# Shaping a minibinder against LptE

A glutamate flanked by arginines marks the site studied here on the LPS-assembly lipoprotein LptE, from the FCB group. It shares a helix with exposed isoleucines, and another helix and a loop complete the surface. The binder is a 79-residue miniprotein. All structures and binding effects described here come from computation, with no laboratory measurement behind them.

Target sequence: MEPSEVKGGSVIPVYRSIRAGLLIVFAVGLSCSYGFRGSLPEHIQSVKIIHFRSRVTQYGLEQDLTSRVIEMIIRDGRLSIAVENQDSEIEGTVAQYTKTPYSYTSAEVVEEYKLEIRVDISFADLLQERDIIASESVTTWLVYDPDAESEIEARNRLLEESAEDIVRRCLSGW

Starting binder: DNYNDRESKVELLDKKEYDDYYEYTFKYYIKEPGREKDDTITIKVFKKENDKSSEYYKELFYIMGLQEIYEIIKEDLNQ

In silico complex, binder last:
């Protein structure tokens, strides 16, 4: 039995530290919402994330983006994920994914590539039946050295940054 | 394709019961090419929303690659 982090009477100092940590997490959970809740209408407390669509040929981009957006919204905590009777909906479409040369060596060989993804986003207020975001492109890009990492590694970094940009736009641009 | 290289682990750190919901805290680890996460997530499982949310949570954690989270919380989803 290991109650060392939660010991009975002597847990009061550890309890205060654990409770201070829990209070910080709990207060942050409540307080984290205050600034971002001020950016969201009070009537919107839940969101359904519609599985993103794709207009590009690369496999799996929309599934990966959907999962990352959901993860980030859950971690943000301002909106609950909902399956029915949701207050709002987010939809996205991967509209473009490109890899282009970005820099060259002195021998005119590609040294770096630019990866770019464009995602068209909509965000609907279902209670007031209006669009918070009617349609907006969120474009994210990065540069990578193919000798330092694979395109798949760079793509996964790009998808993480794209999901961050999407969530920031949805939750901060009200 | 890149799913073949994905490694994931989940550990339940804490579960608390409140009047209207359970609160789970998980530590999770995901590693794939170009992405590695070692983080925590806190999930509220509301007691009154269990009827239809179970399938959504199952699908949600499946697409996140964290199916073990669903397996841990599913008992409370059907209350």
């Amino acid at each position: 039995m290991e109650p060392s982090e939660v010991k009975g009477g002597s847990v009061i100092p550890v309890y205060r530290s654990i409770r201070a940590g829990l209070l910080i997490v709990f207060a942050v959970g409540l307080s984290c919402s205050y600034g971002f809740r001020g950016s969201l209408p009070e009537h919107i407390q839940s969101v359904k994330i519609i599985h993103f669509r794709s207009r590009v040929t690369q496999y799996g981009l929309e599934q990966d983006l959907t999962s990352r957006v959901i993860e980030m919204i859950i971690r943000d905590g301002r909106l609950s994920i909902a399956v029915e009777n949701q207050d709002s909906e987010i939809e996205g479409t991967v509209a473009q994914y490109t890899k282009t040369p970005y820099s060259y060596t002195s021998a005119e060989v590609v040294e770096e590539y630019k990866l770019e993804i464009r995602v068209d986003i909509s965000f609907a207020d279902l209670l007031q039946e209006r669009d918070i975001i009617a349609s907006e492109s969120v474009t994210t890009w990065l540069v990578y050295d193919p000798d330092a990492e694979s395109e798949i590694e760079a793509r996964n970094r790009l998808l993480e940054e794209s999901a961050e940009d999407i969530v920031r736009r949805c939750l901060s641009g009200w | 394709d890149n799913y073949n290289d994905r490694e994931s682990k989940v550990e339940l750190l804490d579960k608390k019961e409140y009047d209207d919901y359970y609160e789970y805290t998980f530590k999770y680890y995901i590693k794939e090419p170009g992405r590695e996460k070692d983080d925590t997530i806190t999930i509220k499982v509301f007691k009154k929303e269990n009827d239809k949310s179970s399938e959504y949570y199952k699908e949600l954690f499946y697409i996140m690659g964290l199916q073990e989270i669903y397996e841990i919380i599913k008992e409370d989803l059907n209350q």

The glutamate is LptE Glu71, and its neighbours are Arg68 and Arg75. Each variant is made from, and compared with, the incumbent, meaning the best design so far. Replacements are always in the binder, and target residues are marked as such.

## Variant 1: positions 28 and 37

With p.Tyr28Asn and p.Lys37Tyr, the predicted loss is large, and the incumbent stays. Both original strand residues engage target Glu71: Tyr28 lies against it and forms a hydrogen bond, while Lys37 makes salt bridges to it and to target Glu160. Shortening one and neutralising the other plausibly undermines this arrangement, but the variant cannot be placed reliably, so its contacts are unknown.

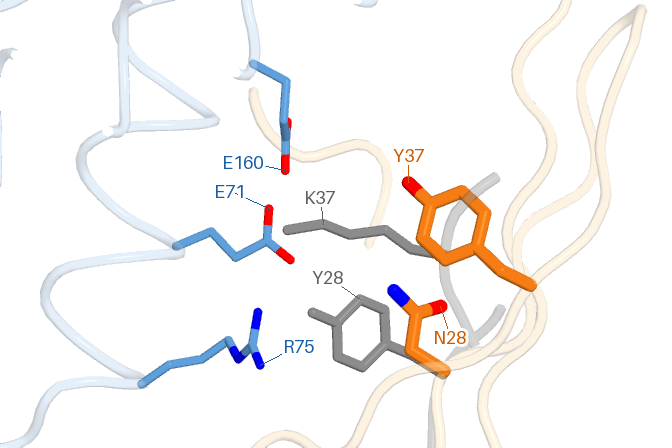
Overlaid on the earlier pose, p.Lys37Tyr and p.Tyr28Asn appear with target Glu71, Arg75 and Glu160 (old side chains gray, new ones orange, target residues blue). Only one of the repeated predictions is pictured each time, with dashes for its possible hydrogen bonds; the description keeps to bonds found in a majority of the models.

## Variant 2: positions 32, 33, 52 and 63

The combination of p.Glu32Phe, p.Pro33Asn, p.Lys52Tyr and p.Ile63Met is predicted to impair binding and is dropped. In the incumbent, Glu32 pairs with target Arg68 and Lys52 with target Glu84, and aromatic rings cannot supply those charges. Pro33 rests on target Ile152 and Glu153, and Ile63 on target Ser67. The new pose is uncertain, and no one replacement can be blamed.

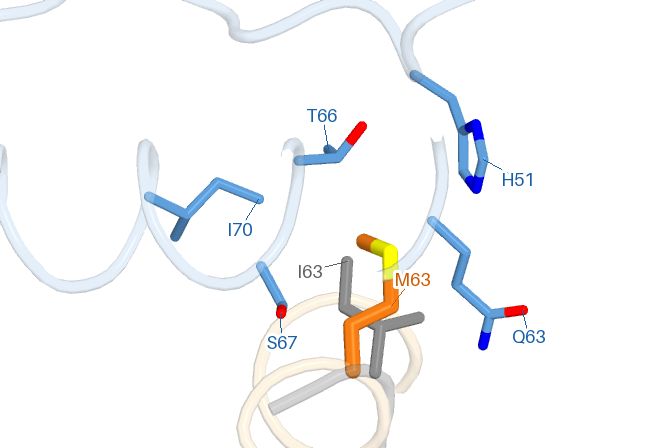
Replacement p.Ile63Met is shown with target Gln63, Thr66 and Ser67.

## Variant 3: positions 3 and 35

Carrying p.Tyr3Leu and p.Arg35Gly, this variant is expected to be a weaker binder and is set aside. Loop residue Tyr3 only grazes the target, whereas Arg35, on strand 3, forms salt bridges to target Glu71 and Glu160 despite lying against the positive target Arg68. Glycine offers no side chain in exchange and may loosen the strand, though no dependable pose confirms this.

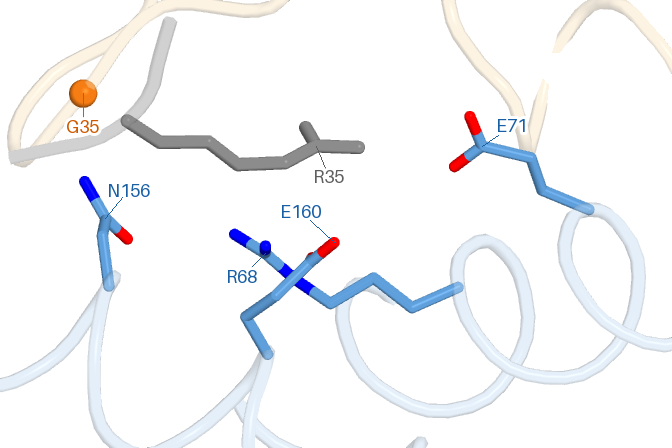
Replacement p.Arg35Gly is overlaid on the earlier pose with target Arg68, Glu71 and Glu160.

## Variant 4: positions 28, 32, 41 and 63

Under p.Tyr28Lys, p.Glu32Phe, p.Ile41Leu and p.Ile63Met, the modelled interface deteriorates sharply, and the incumbent stands. The ring facing target Glu71 and the acid facing target Arg68 both disappear. The other replacements are milder, keeping nonpolar side chains where Ile41 meets target Ile74 and Arg75 and Ile63 meets target Ser67. With no trustworthy pose, their effects cannot be separated.

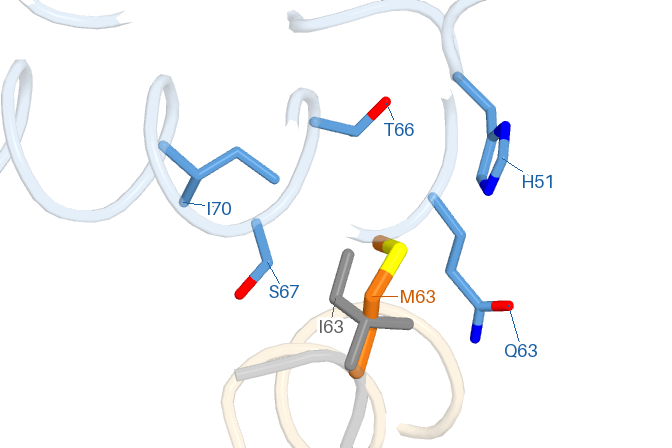
Target Gln63, Ser67 and Ile70 are drawn around p.Ile63Met.

## Variant 5: positions 37 and 60

Together, p.Lys37Glu and p.Leu60Val bring a large predicted loss and are discarded. The charge reversal would put an acid beside target Glu71 and Glu160, probably turning attraction into repulsion. Valine also has less reach than Leu60, which contacts target Ile70 from helix 1. Both explanations are inferences, since the variant's placement is unresolved.

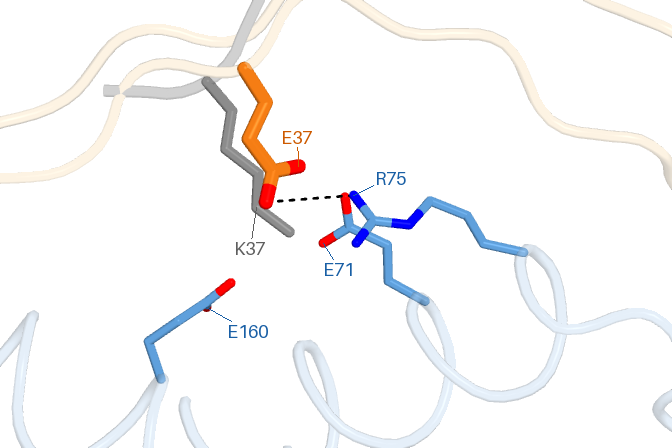
Replacement p.Lys37Glu is shown with target Glu71, Arg75 and Glu160.

## Variant 6: positions 32, 39 and 56

After p.Glu32Trp, p.Asp39Gln and p.Tyr56Phe, the modelled interaction gets much weaker, so none is kept. The incumbent's Glu32 and Asp39 pair with target Arg68 and Arg75 respectively, and both become neutral. Phenylalanine retains the ring that Tyr56 lays on target Ile81 and Val83 but lacks its hydroxyl. No convincing pose emerges to show which change matters.

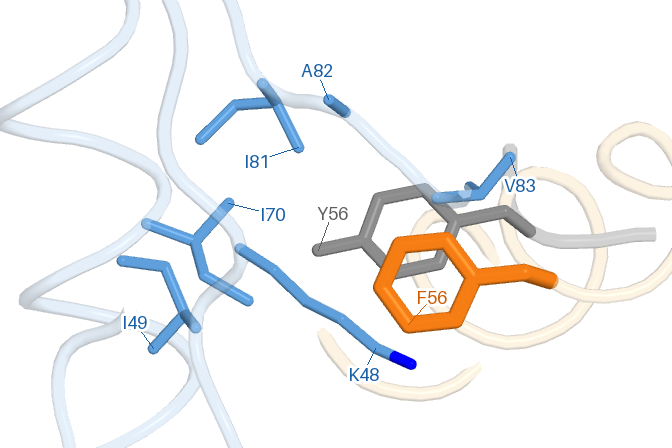
Replacement p.Tyr56Phe is overlaid on the earlier pose with target Ile81, Ala82 and Val83.

## Variant 7: positions 3, 60 and 64

The set p.Tyr3Arg, p.Leu60Phe and p.Met64Ile is predicted to impair binding severely and is rejected. Tyr3 is peripheral, but Leu60 sits against target Ile70, and Met64 against target Ser67 and Glu71. A rigid ring and a branched side chain may fit this helix-to-helix contact poorly, although the pose is too doubtful to tell.

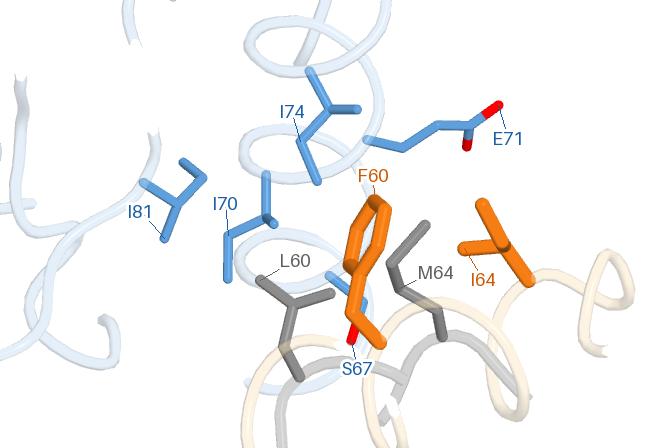
Replacements p.Leu60Phe and p.Met64Ile are shown with target Ser67, Ile70 and Glu71.

## Variant 8: positions 33 and 37

With p.Pro33Tyr and p.Lys37Trp, the variant is expected to be a much weaker binder, and the incumbent remains. Pro33 constrains a loop and hydrogen-bonds through its backbone to target Asn156, a geometry that tyrosine may disturb. Tryptophan cannot reproduce the salt bridges from Lys37 to target Glu71 and Glu160. Again there is no reliable pose to inspect.

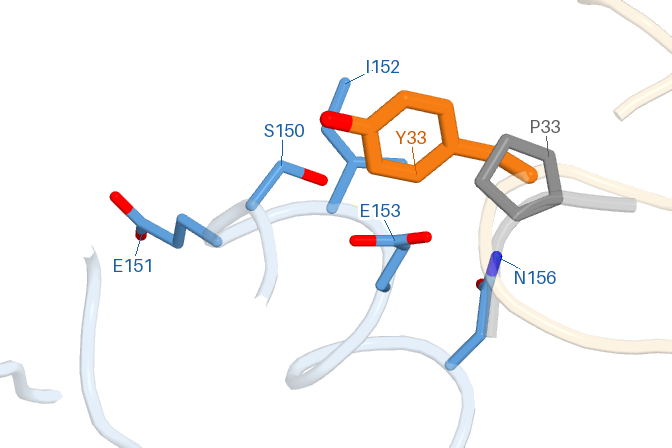
Replacement p.Pro33Tyr is overlaid on the earlier pose with target Ile152, Glu153 and Asn156.

## Variant 9: position 35

With p.Arg35Ile alone, the modelled interface improves, and this variant becomes the incumbent. Arg35 reached target Glu71 and Glu160 but crowded the similarly charged target Arg68. Isoleucine gives up those salt bridges and nestles against target Asn156, Arg157 and Glu160, while binder Lys37 now lies near target Arg68.

Charged and polar side chains have carbon-rich stems that a nonpolar group can cover. Isoleucine probably exploits this while removing a repulsion, and it suits a strand. Glycine, tried in variant 3, offers no such packing.

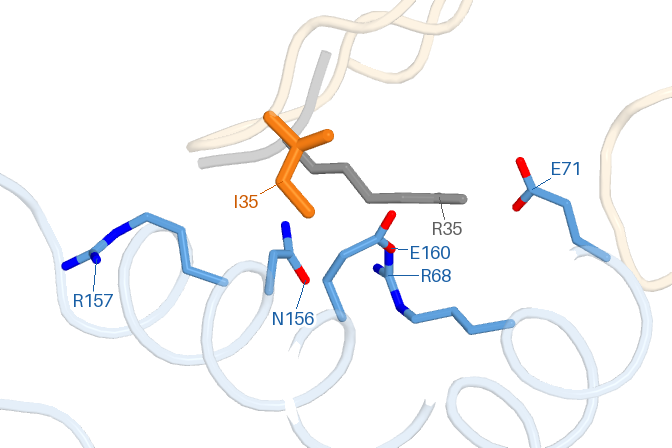
Replacement p.Arg35Ile is shown with target Arg68, Asn156, Arg157 and Glu160.

## Variant 10: positions 32, 34 and 57

Introducing p.Glu32Met, p.Gly34Trp and p.Tyr57Gln gives a large predicted loss, and all are dropped. Methionine cannot form the salt bridge to target Arg68. Gly34 brushes target Glu153 and Arg157 from a loop that may lack room for tryptophan, while Tyr57 has no persistent target contact. The variant's position is uncertain, so the cause is too.

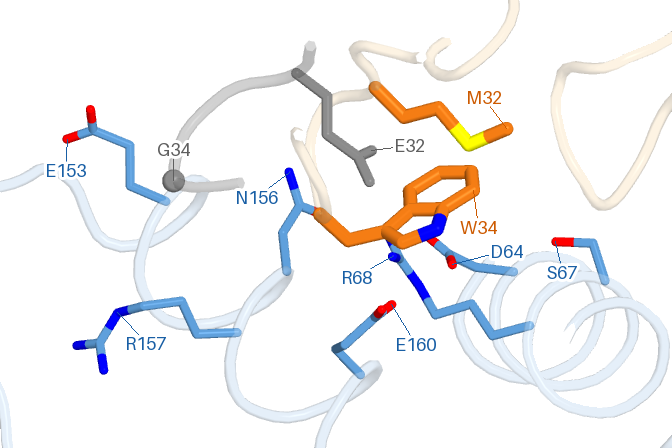
Replacements p.Gly34Trp and p.Glu32Met are overlaid on the earlier pose with target Arg68, Glu153 and Arg157.

## Variant 11: positions 1, 41 and 61

With p.Asp1Phe, p.Ile41Phe and p.Phe61Pro, the modelled interaction gets weaker, and the incumbent holds. The new Phe1 merely skims target Tyr59, Gly60 and Arg155. Phe41 keeps contact with target Arg75 but loses target Ile74. Position 61 stays off the interface, yet proline could distort helix 1. The binder settles differently, with Lys37 losing its salt bridge to target Glu71 and Met64 leaving target Ile74; fresh contacts from Tyr28 and Glu32 apparently do not compensate.

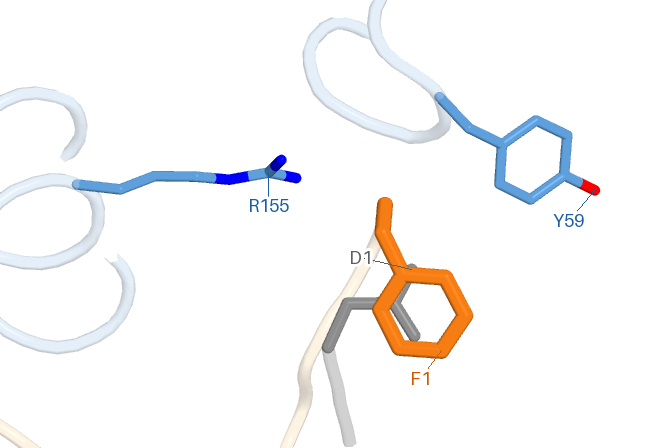
Replacement p.Asp1Phe is shown with target Tyr59 and Arg155, the old binder overlaid on the new pose.

## Variant 12: positions 1, 39 and 61

Combining p.Asp1Tyr, p.Asp39Gly and p.Phe61Leu is predicted to impair binding, so the incumbent is unchanged. Positions 1 and 61 make no lasting target contact before or after. Gly39 loses both the packing and the salt bridge that aspartate made with target Arg75. The binder also moves, and its Tyr28 no longer rests on target Glu71. Leaving the arginine uncovered may contribute.

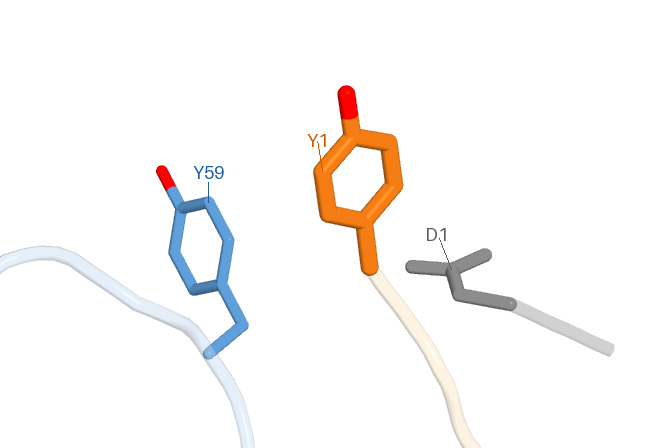
Replacement p.Asp1Tyr is shown with target Tyr59, the old binder overlaid on the new pose.

## Variant 13: positions 39, 50 and 63

The replacements p.Asp39Gln, p.Asn50Ser and p.Ile63Leu yield a predicted gain and are carried forward. Gln39 gives up the salt bridge but still lies along target Arg75, suggesting that contact here matters more than charge. Ser50 hydrogen-bonds to target Glu84 from a loop position that previously had no stable contact. Leu63 meets target Gln63, where isoleucine met target Ser67. The new hydrogen bond is a plausible contributor, but the credit is shared.

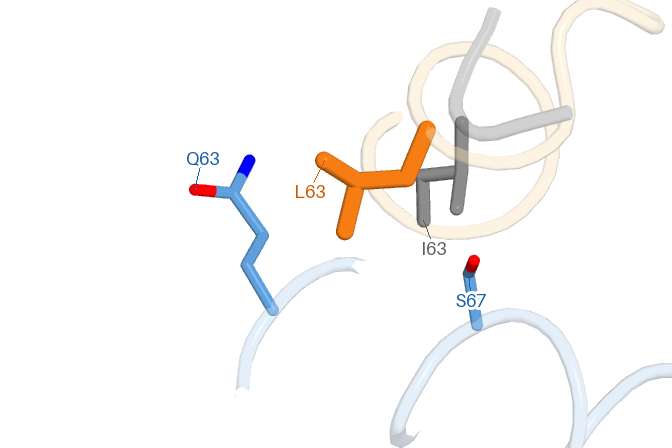
Replacement p.Ile63Leu is shown with target Gln63 and Ser67.

## Variant 14: positions 46 and 60

Bearing p.Phe46Glu and p.Leu60Ile, this variant is expected to be a stronger binder and takes over as incumbent. Neither residue at strand position 46 engages the target. Ile60 keeps the contact with target Ile70, and binder Met64 gains contacts with target Ser67 and Ile70. A side chain of the same size but different shape may let the helices nest more closely, although an indirect effect of Glu46 remains possible.

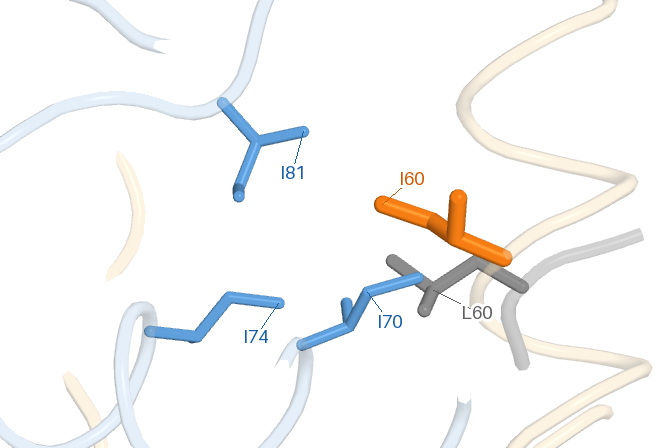
Target Ile70, Ile74 and Ile81 are drawn around p.Leu60Ile.

## Variant 15: positions 41, 49, 63 and 74

Jointly, p.Ile41Leu, p.Glu49Leu, p.Leu63Asn and p.Lys74Ile are predicted to improve binding, giving a new incumbent. Leu41 keeps target Ile74 but releases target Arg75. Leu63 lay against target Gln63, Thr66 and Ser67, whereas asparagine only brushes the first and last. Binder Met64 loses target Ser67, and binder positions 49 and 74 remain out of contact. These thinner contacts do not explain the gain.

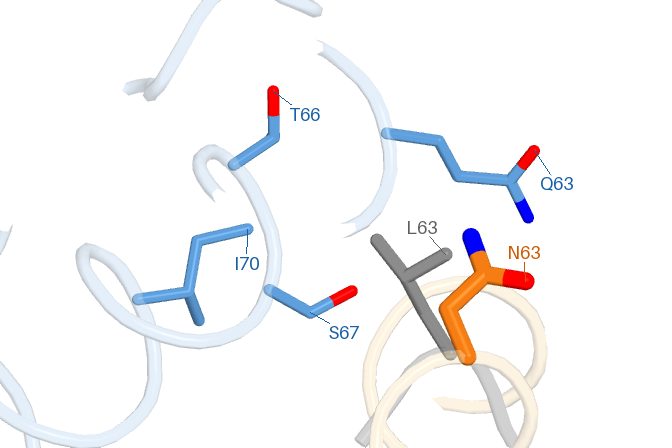
Replacement p.Leu63Asn is shown with target Gln63, Thr66 and Ser67.

## Variant 16: positions 3, 35, 52 and 56

With p.Tyr3Asp, p.Ile35Lys, p.Lys52Tyr and p.Tyr56Asn, the modelled interface deteriorates greatly, and the incumbent is retained. Tyr3 has no regular target contact, but Lys35 would return positive charge to the neighbourhood of target Arg68 and Arg157. Lys52 rests on target Val83 and Glu84, and Tyr56 covers target Ile81, Ala82 and Val83, a nonpolar patch that small, polar asparagine probably cannot shield. No credible pose is available to test these ideas.

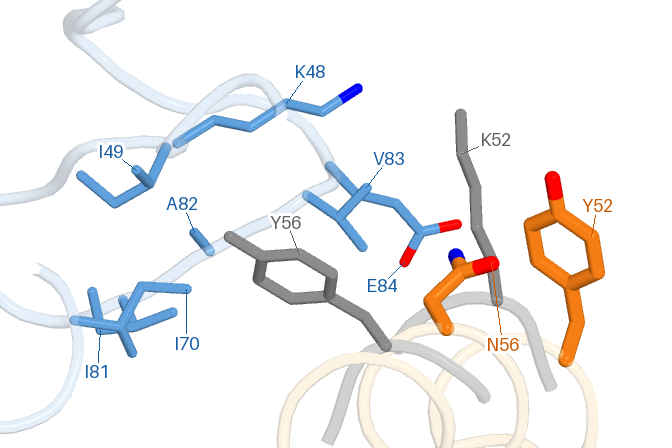
Replacements p.Tyr56Asn and p.Lys52Tyr are overlaid on the earlier pose with target Ile81, Val83 and Glu84.

## Variant 17: positions 34, 37, 42 and 60

The group p.Gly34Ala, p.Lys37Arg, p.Thr42Ile and p.Ile60Trp produces a large predicted loss and is not adopted. Gly34 and Thr42 touch the target only lightly. Arginine preserves the charge that Lys37 presents to target Glu71 and Glu160, but is bulkier near target Arg68 and Arg75. Tryptophan may overfill the space against target Ile70. With the pose unresolved, none can be singled out.

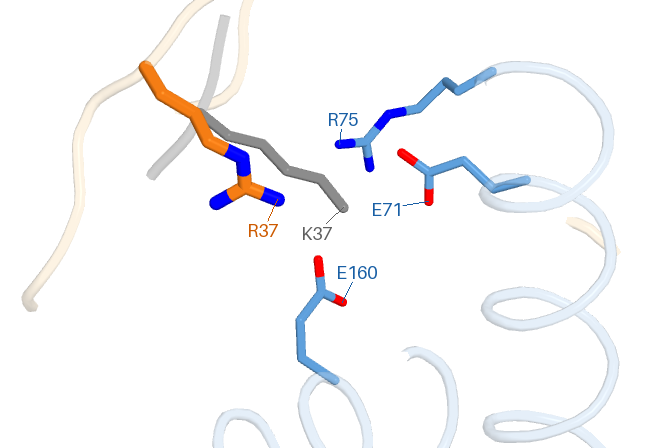
Replacement p.Lys37Arg is overlaid on the earlier pose with target Glu71, Arg75 and Glu160.

## The resulting design

Variant 15 is the best overall. It accumulates the replacements of variants 9, 13, 14 and 15, has a confidently modelled interface, and is expected to be a much stronger binder than the starting design.

Final binder: DNYNDRESKVELLDKKEYDDYYEYTFKYYIKEPGIEKDQTLTIKVEKKLSDKSSEYYKEIFYNMGLQEIYEIIIEDLNQ

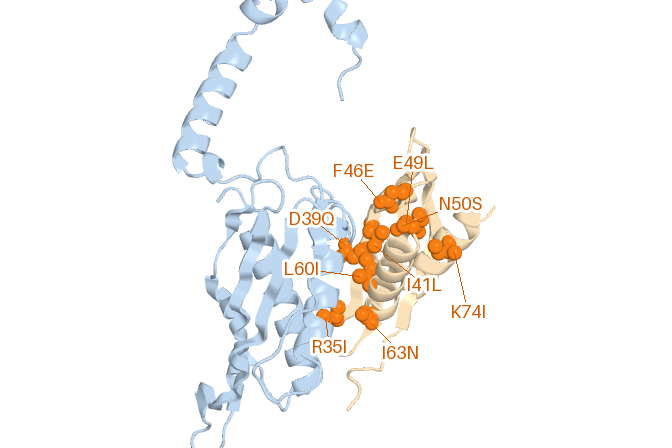
The whole final complex shows the target in pale blue and the binder in pale orange, with side chains that differ from the start as orange spheres.

## What LptE wants from a binder

The predictions favor a polar centre bordered by close-fitting nonpolar side chains. At the centre, binder Tyr28 hydrogen-bonds to target Glu71, Lys37 pairs with target Glu71 and Glu160, and Glu32 pairs with target Arg68. Pro33 holds its loop against target Ile152, Glu153 and Asn156. Every variant altering these residues is predicted to be weaker, although each carries other changes too.

The clearest preference, and the only one tested alone, is for isoleucine over arginine at binder position 35, against target Asn156, Arg157 and Glu160. Elsewhere, the models favor medium-sized aliphatic residues: Leu41 on target Ile74, and Ile60 and Met64 on target Ile70. Neutral Gln39 suffices to hydrogen-bond to target Arg75. The target loop from Ile81 to Glu84 takes an aromatic ring from Tyr56, packing from Lys52, and hydrogen bonds from Ser50 and Ser53.

With the caution that grouped replacements demand, the predictions disfavor positive charge at binder position 35, loss of lysine at 37, glycine at 35 or 39, large rings at 41 or 60, and proline within helix 1.